Client: My target is the hydrogenase maturation factor HypA from Limnothrix: MHELGITQELVRLALAQAQGAPIRRLGLAVGALSGISTEAIAFCFGPCAMGTALEGAELDITIVPGRARCHHCGRDFPLDDVVGICPHCNSLDWAIEAGQDLILKTLEIIPCA

The starting binder is this antibody Fv: VH: QVQLQESGPGLVAPSQSLSITCTVSGFSLTSNQVNWVRQPPGKGLEWLGMINANGETNYNSALKSRLSISKDNSKSQVFLKMNSLHTDDTARYYCARESSSSLDYWGQGTTLTVSS VL: DIVLTQSPASLSASVGETVTITCRASGNVNKYFAWYQQKQGKSPQLLVYSASYLADGVPSRFSGSGSGTQYSLKINSLQPEDFGSYYCQHNLGDPLTFGGGTKLEIK

Computed backbone of the complex, before any changes:
């Protein structure tokens, strides 16, 4: 499963950033246009975190909506799927500005008692 | 840090002209569109028009003959002019930034009263 | 021009209830659709854009849905701060238009 490999890499990166500290919460931003299933990531997270400092941690996933900018009229617009034209001026000359990335957004460490 | 602020005359006589200035900060008028919206006392929102990043304008068809929108990119200002004012033009006037086909930041609005 | 018919015009509800406001467009607006909240004496604030995406800082008890000509705003578990006026808006082509508004009052 493609998302299993992605989830394994996310766990590896989070553990490296925490430098051995136990982790309470992991925040992930997933672009709506990335092609990544948030449900599959959530499903894989528990097994991938088992036996690590992430075991029992919460996973918060935020979807980042797609956004494009038209180069003809300068207006930005929301993008759910591949859009053929700008909805405001009908130009084919536009580019995606947001919604393609997967970003480890936040990392909350468990403080010492 | 995105902010818009309207300023206008407050009180104007019928048949005169209105000029309202929208001063913006936290974004560039060379890459963003600004819309004008008004709200008469106790009533709903009415779109007046817009100016896009390229300086092109469009207007509410019912008001088009009386409206003019312009901007000065270097001063970060957008201007609304309205001719031949009626008492029906009494309203709170807003400027708002457009992003993702919606109005995500609004000014506080400025009240125009058209009265003798 | 596309006309938005918003209903109901006014609505009374208690804290903790769930309410739905609807908006019908006279033509297909293809999810170029937004919802705004306006508290008395304040500027409108964006709640929902692109029919279903929450604006930054908007509580998850708000949700938007719809496509084509039929759109809805749902508010789960009403809070005291949710009372005020709500407006729908479309922005497919020109001109941009607003619905007539819905006043949500405490019962």
């Amino acid at each position: 499963m493609h998302e299993l490999g992605i989830t394994q890499e996310l766990v590896r990166l989070a553990l490296a950033q925490a430098q051995g500290a136990p982790i309470r919460r992991l925040g992930l931003a997933v672009g709506a246009l990335s092609g990544i299933s948030t449900e599959a990531i959530a499903f894989c997270f528990g097994p991938c975190a088992m036996g690590t400092a992430l075991e029992g941690a919460e996973l918060d996933i935020t979807i980042v909506p797609g956004r494009a900018r038209c180069h003809h009229c300068g207006r930005d617009f929301p993008l759910d799927d591949v859009v053929g034209i700008c909805p405001h001026c009908n130009s084919l000359d536009w580019a995606i500005e947001a919604g393609q990335d997967l970003i480890l957004k936040t990392l909350e460490i468990i403080p010492c008692a | 840090q995105v902010q818009l602020q309207e300023s206008g005359p407050g009180l104007v006589a019928p048949s005169q002209s209105l000029s309202i200035t929208c001063t913006v900060s936290g974004f560039s008028l060379t890459s963003n569109q600004v819309n004008w919206v008004r709200q008469p006392p106790g009533k709903g929102l009415e779109w007046l028009g817009m100016i896009n990043a390229n300086g092109e304008t469009n207007y509410n068809s019912a008001l088009k003959s009386r409206l003019s929108i312009s901007k000065d990119n270097s001063k970060s200002q957008v201007f609304l002019k309205m001719n031949s004012l009626h008492t029906d033009d009494t309203a709170r006037y807003y400027c708002a930034r457009e992003s993702s086909s919606s109005l995500d930041y609004w000014g506080q609005g400025t009240t125009l009263t058209v009265s003798s | 021009d596309i006309v938005l018919t918003q209903s109901p015009a006014s609505l009374s509800a208690s804290v903790g209830e769930t309410v739905t406001i609807t908006c019908r467009a006279s033509g297909n607006v293809n999810k170029y659709f937004a919802w705004y909240q306006q508290k008395q004496g304040k500027s409108p604030q964006l709640l929902v854009y692109s029919a279903s995406y929450l604006a930054d800082g908007v509580p998850s008890r708000f949700s938007g849905s719809g496509s084509g000509t039929q759109y809805s705003l749902k508010i789960n578990s009403l809070q005291p701060e949710d009372f005020g006026s709500y407006y729908c808006q479309h922005n497919l082509g020109d001109p941009l238009t607003f619905g007539g508004g819905t006043k949500l009052e405490i019962k």

Where does it sit?

Consultant: Every structure and binding outcome here is computed, and none is measured. VH meets target Arg69, His72, Arg75, Asp76 and His88 mainly through polar contacts, while VL rests against target Pro65, Pro78 and Pro87. Numbering is sequential along each chain, not by an antibody scheme. I label binder residues VH or VL; the rest are the target's.

Client: What's the verdict on VH N52Y with VH S101H?

Consultant: Unfavourable, with weaker predicted binding. VH Asn52 originally grazes Cys73 and Arg75, and VH Ser101 hydrogen-bonds to His88. The larger rings may crowd the interface, but the variant cannot be placed reliably.

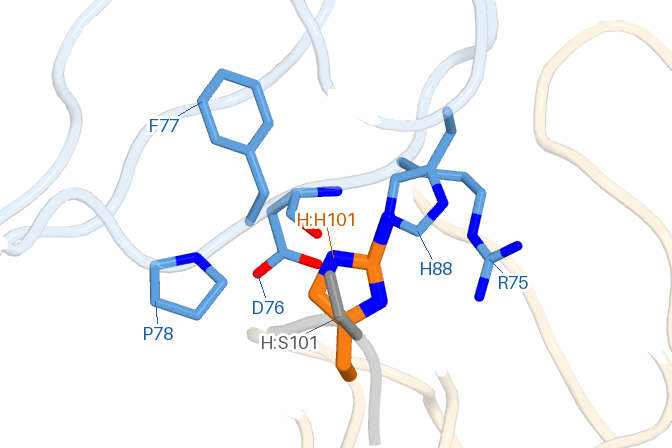
VH S101H, with the old side chain gray, the new one orange, and target residues including Asp76 and His88 blue. Here and below, any dashes link polar atoms that lie close in one sampled model; only those that persist from model to model count as bonds in the text.

Client: Does VL Y32R disrupt association with the target?

Consultant: Yes, disruption is predicted. VL Tyr32 lies against Pro78 and Pro87, and aromatic rings pair well with proline. A flexible, charged arginine probably covers them poorly, though its placement is uncertain.

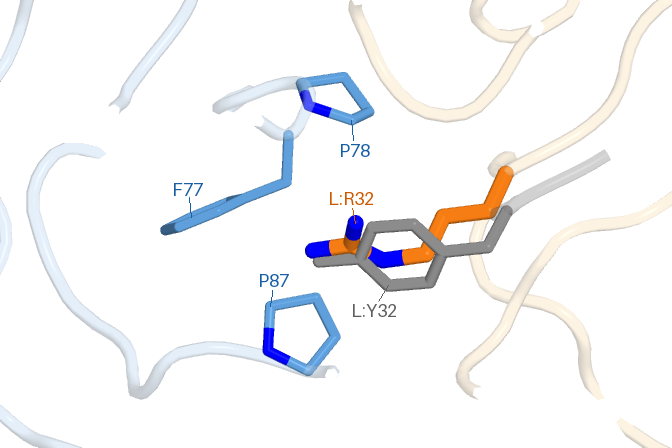
VL Y32R beside target Phe77, Pro78 and Pro87.

Client: Is VH A53Y with VH S101K expected to increase affinity?

Consultant: No; a decrease is expected. VH Ala53 skims Cys73 and Gly74, and VH Ser101 bonds to His88. Both replacements add bulk, but without a dependable model of the complex, the cause stays open.

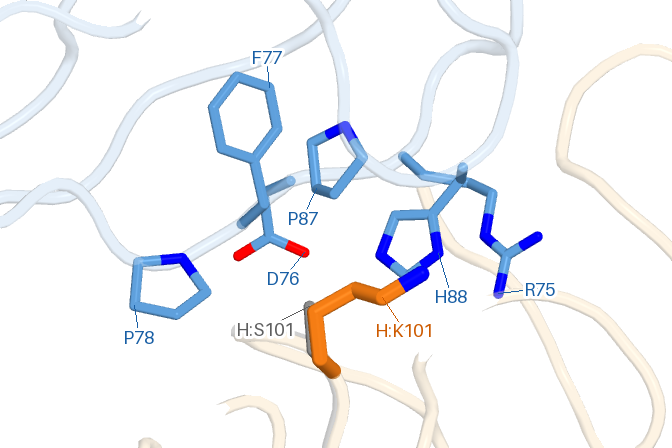
VH S101K, overlaid on the earlier design's pose, near target Asp76, Pro78 and His88.

Client: How do VL S50A and VL L92R fare together?

Consultant: Favourably: predicted binding improves, and both carry forward. VL Ala50 still touches Pro78. VL Arg92 keeps the leucine's contact with Pro87 and adds hydrogen bonds to that residue's backbone and to Asn90, which may explain the gain. Elsewhere, VL Asn91 meets His88, while VH Asn54 loses its bond to the His72 backbone.

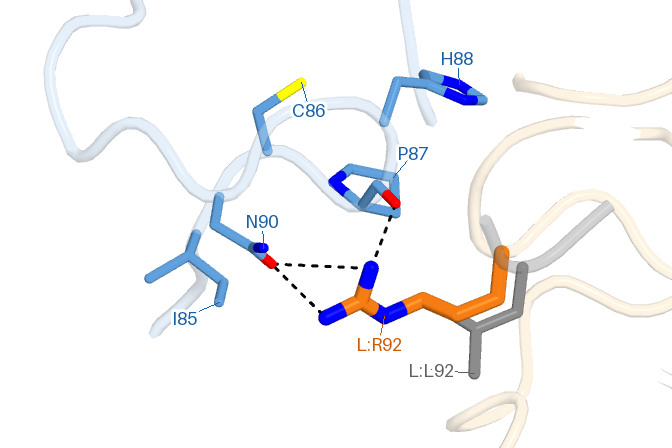
VL L92R beside target Pro87, His88 and Asn90.

Client: Does VH M50W with VL D94Y disrupt association?

Consultant: Yes, modelled association is weaker. In the best design so far, VH Met50 leans on Arg75 and VL Asp94 forms a salt bridge with it. Bulky aromatics may not fit around that arginine, though the new contacts are unresolved.

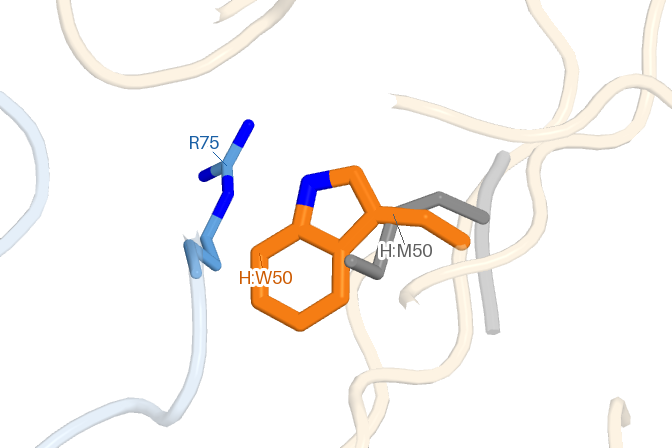
VH M50W beside target Arg75.

Client: Should VH S100T increase affinity?

Consultant: No; essentially no change is expected, so it isn't kept. Threonine preserves the backbone hydrogen bond to Asp76 and the Pro78 contact. It also reaches Arg67, but VL Arg92 loses its bond to Asn90.

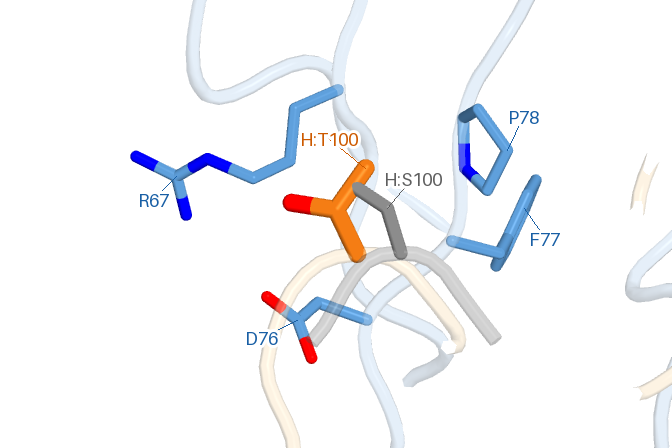
VH S100T near target Arg67, Asp76 and Pro78.

Client: What's the verdict on VL Y32L with VL D94G?

Consultant: Neutral. Predicted binding is about the same, and neither is adopted. Leucine still covers Pro78 and Pro87, though not Phe77, suggesting that a nonpolar side chain suffices there. Glycine gives up the Arg75 salt bridge, and VL Arg92 releases Asn90, so neither link looks essential.

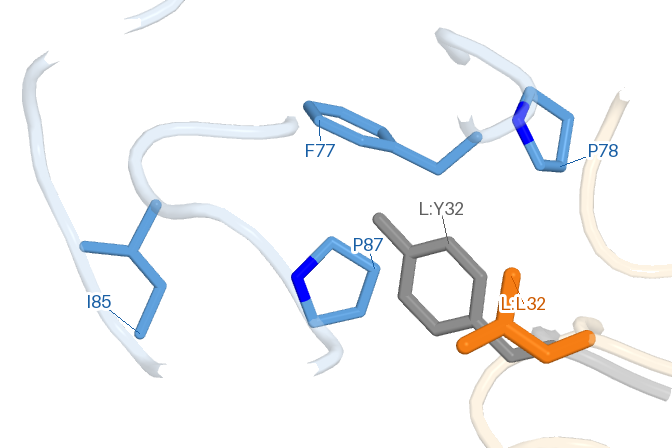
VL Y32L near target Phe77, Pro78 and Pro87.

Client: Does VL Y49D disrupt association?

Consultant: Yes, according to the prediction. This framework tyrosine rests on Pro65, whereas aspartate finds no lasting contact, probably being too short and polar. The bonds from VH Ser101 to His88 and VL Arg92 to Asn90 also disappear.

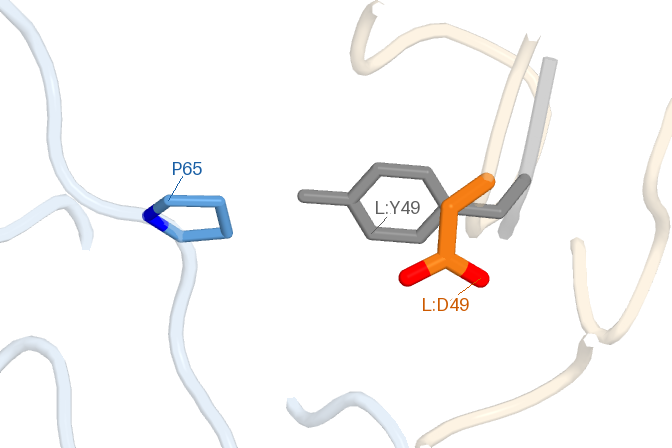
VL Y49D beside target Pro65.

Client: Are VH S101T, VL R92Q and VL D94F together expected to increase affinity?

Consultant: No; a large decrease is expected. The original residues bond to His88, to Pro87 and Asn90, and to Arg75, respectively. Disturbing all those polar links at once may be too much, but no trustworthy arrangement emerges to show it.

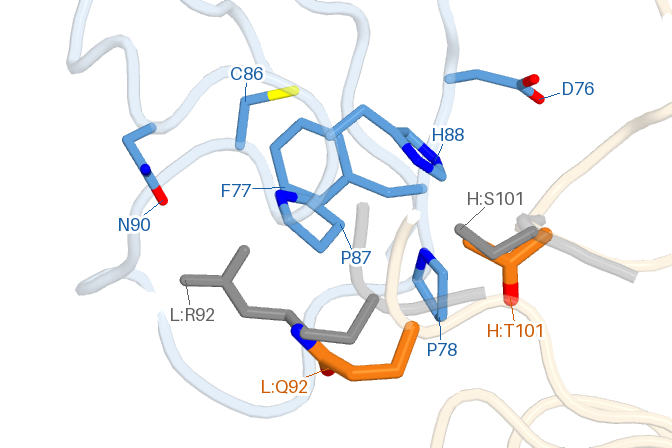
VH S101T and VL R92Q near target Pro87, His88 and Asn90.

Client: What's the verdict on VH S100R?

Consultant: Neutral, with computed binding about unchanged, so serine stays. Arginine retains the Asp76 and Pro78 contacts, lies along Arg67 and hydrogen-bonds to the Pro65 backbone. The extra contacts bring no evident benefit.

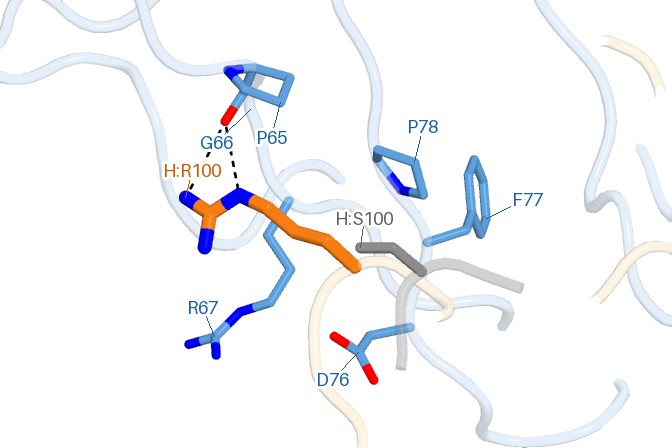
VH S100R near target Pro65, Arg67, Asp76 and Pro78.

Client: Does VH S101V with VL Y53F disrupt association?

Consultant: Yes, weaker association is predicted. Valine trades the His88 hydrogen bond for nonpolar contact with Phe77 and Pro78, while phenylalanine keeps the tyrosine's contact with Pro65. VL Asn91 also loses His88, and VL Arg92 loses Asn90. Either mutation could be responsible.

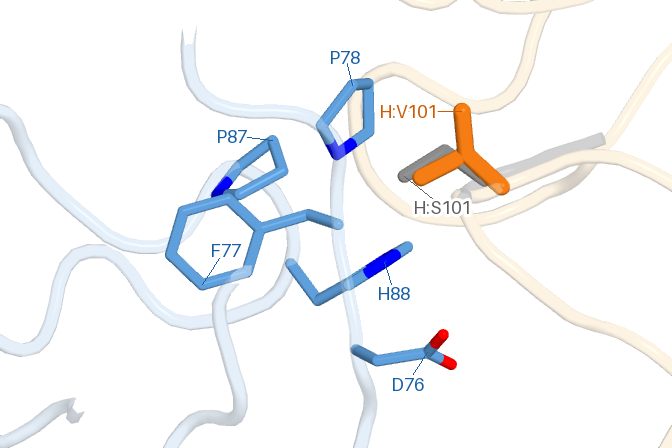
VH S101V near target Phe77, Pro78 and His88.

Client: Is VH N52T expected to increase affinity?

Consultant: Yes, an increase is expected, making this the best design so far. Asparagine only brushes Cys73, whereas threonine settles against Arg75, perhaps because its methyl group suits the arginine's hydrocarbon stem. VH Gln33 also gains a hydrogen bond to Arg69.

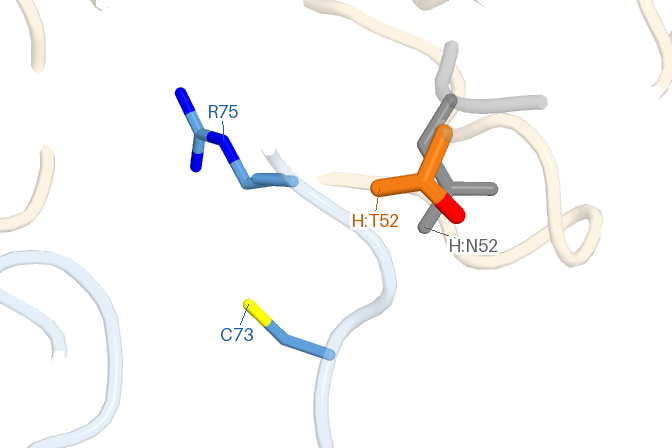
VH N52T beside target Cys73 and Arg75.

Client: What about VH S100R, VL A50W and VL R92V together?

Consultant: Neutral. Predicted binding holds level, and none is kept. Arginine adds Arg67, and tryptophan spreads from Pro78 onto Pro65, Leu79 and Asp80. VL Lys31 gains a salt bridge to Asp80, and VL Tyr32 bonds to the Pro78 backbone. Valine, however, loses the Pro87 hydrogen bond and most of that contact, possibly cancelling the gains.

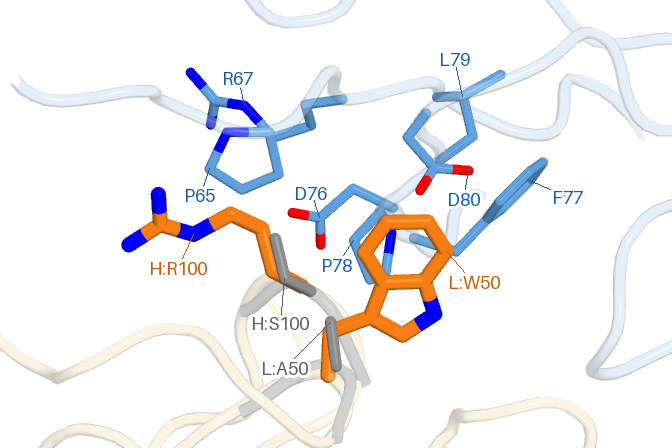
VH S100R and VL A50W near target Arg67, Pro78, Leu79 and Asp80.

Client: Do VH S100T, VL Y49L and VL D56W disrupt association?

Consultant: No, predicted association is greatly promoted, and all three carry forward. VL Asp56 has no stable partner, but tryptophan lies across a strand surface formed by Gly27, Leu28, Ala29, Thr62, Lys105 and Thr106. Leucine keeps Pro65 covered, threonine adds Arg67, and VL Tyr53 reaches Ala32. The new patch plausibly outweighs lost hydrogen bonds to Arg75, Asp76 and His88, although no variant isolates the tryptophan.

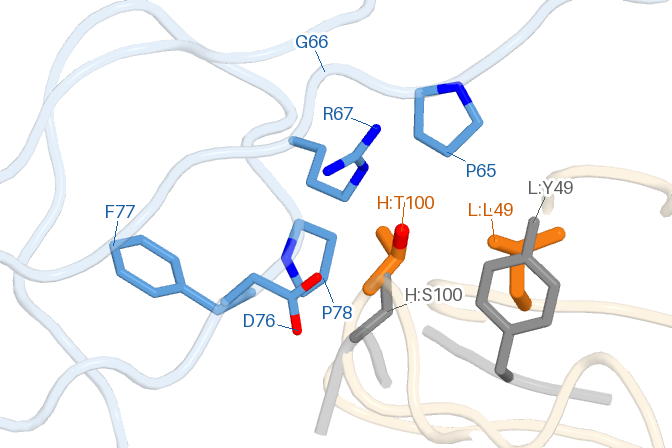
VH S100T and VL Y49L near target Pro65, Arg67, Asp76 and Pro78.

Client: Is VH T100P with VL Y32F expected to increase affinity?

Consultant: No; a steep drop is expected. Proline touches Arg67, Phe77 and Pro78, but it has no backbone NH, and the hydrogen bond to Asp76 vanishes. Phenylalanine still covers Pro78 and Pro87, so I suspect the lost bond, though the mutations come together.

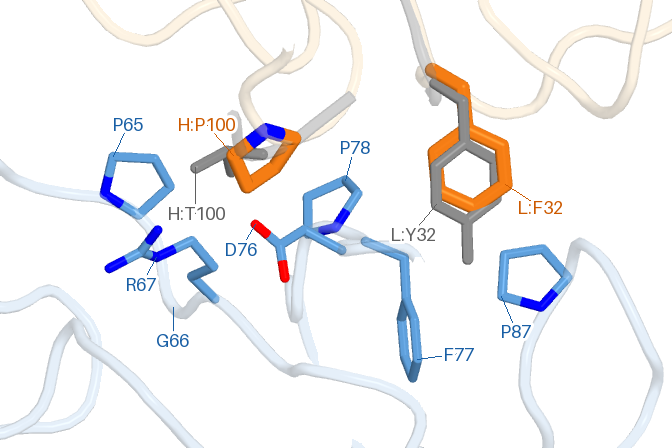
VH T100P and VL Y32F near target Arg67, Asp76, Pro78 and Pro87.

Client: What's the verdict on VH S101G with VL A50Y?

Consultant: Favourable: modelled binding improves, and both are kept. Glycine only skims Pro78, where serine rests against it, while tyrosine extends the alanine's Pro78 contact to Leu79 and Asp80. Asp80 also gains a salt bridge from VL Lys31 and a hydrogen bond from VL Tyr53. That network may account for the improvement.

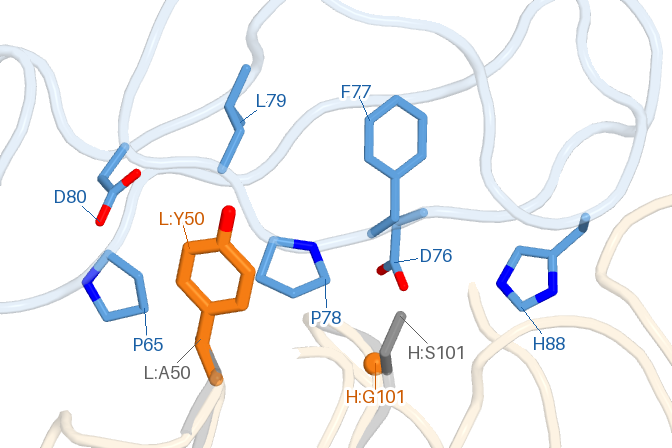
VL A50Y and VH S101G near target Pro78, Leu79 and Asp80.

Client: Do VH S31D, VL L54G and VL G93P disrupt association?

Consultant: No, predicted association is essentially unaffected, and none is adopted. VH Asp31 keeps the backbone bond to Arg69, and VL Gly54, like the leucine, only brushes the surface around Thr62. VL Pro93 loses the backbone bond to Pro87, and VH Gln33 its bond to Asp76. The contacts don't explain why that costs so little.

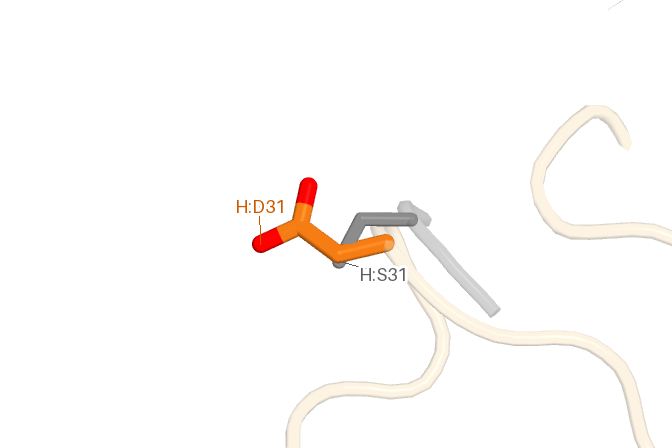
VH S31D, with no target residue close enough to be drawn.

Client: Which design is best overall?

Consultant: The one carrying VH N52T, S100T and S101G with VL Y49L, S50Y, D56W and L92R. Its interface is confidently modelled, and it is predicted to bind far better than the start.

Its sequence is: VH: QVQLQESGPGLVAPSQSLSITCTVSGFSLTSNQVNWVRQPPGKGLEWLGMITANGETNYNSALKSRLSISKDNSKSQVFLKMNSLHTDDTARYYCARESTGSLDYWGQGTTLTVSS VL: DIVLTQSPASLSASVGETVTITCRASGNVNKYFAWYQQKQGKSPQLLVLYASYLAWGVPSRFSGSGSGTQYSLKINSLQPEDFGSYYCQHNRGDPLTFGGGTKLEIK

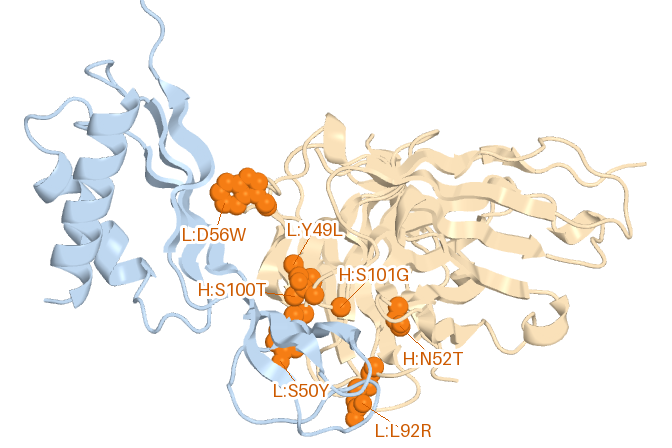
The final complex, with the target pale blue, the binder pale orange, and side chains that differ from the start as orange spheres.

Client: So what does this target want from a binder?

Consultant: The predictions favour nonpolar cover for the target's prolines: tyrosine or leucine at VL 32 over Pro78 and Pro87, and at VL 49 over Pro65. They also favour tryptophan at VL 56 on the strand surface, tyrosine at VL 50 and VL 53 around Asp80, and arginine at VL 92 bonding to the Pro87 backbone, though that evidence comes from combined mutations. Arg75 is best surrounded by VH Thr52 and VH Met50, with salt bridges from VH Glu98 and the apparently more dispensable VL Asp94. VH 100 accepts serine, threonine or arginine, all of which keep the backbone bond to Asp76.

The predictions argue against arginine at VL 32 and aspartate at VL 49. More tentatively, they disfavour proline at VH 100, aromatics at VL 94, and anything larger than serine at VH 101.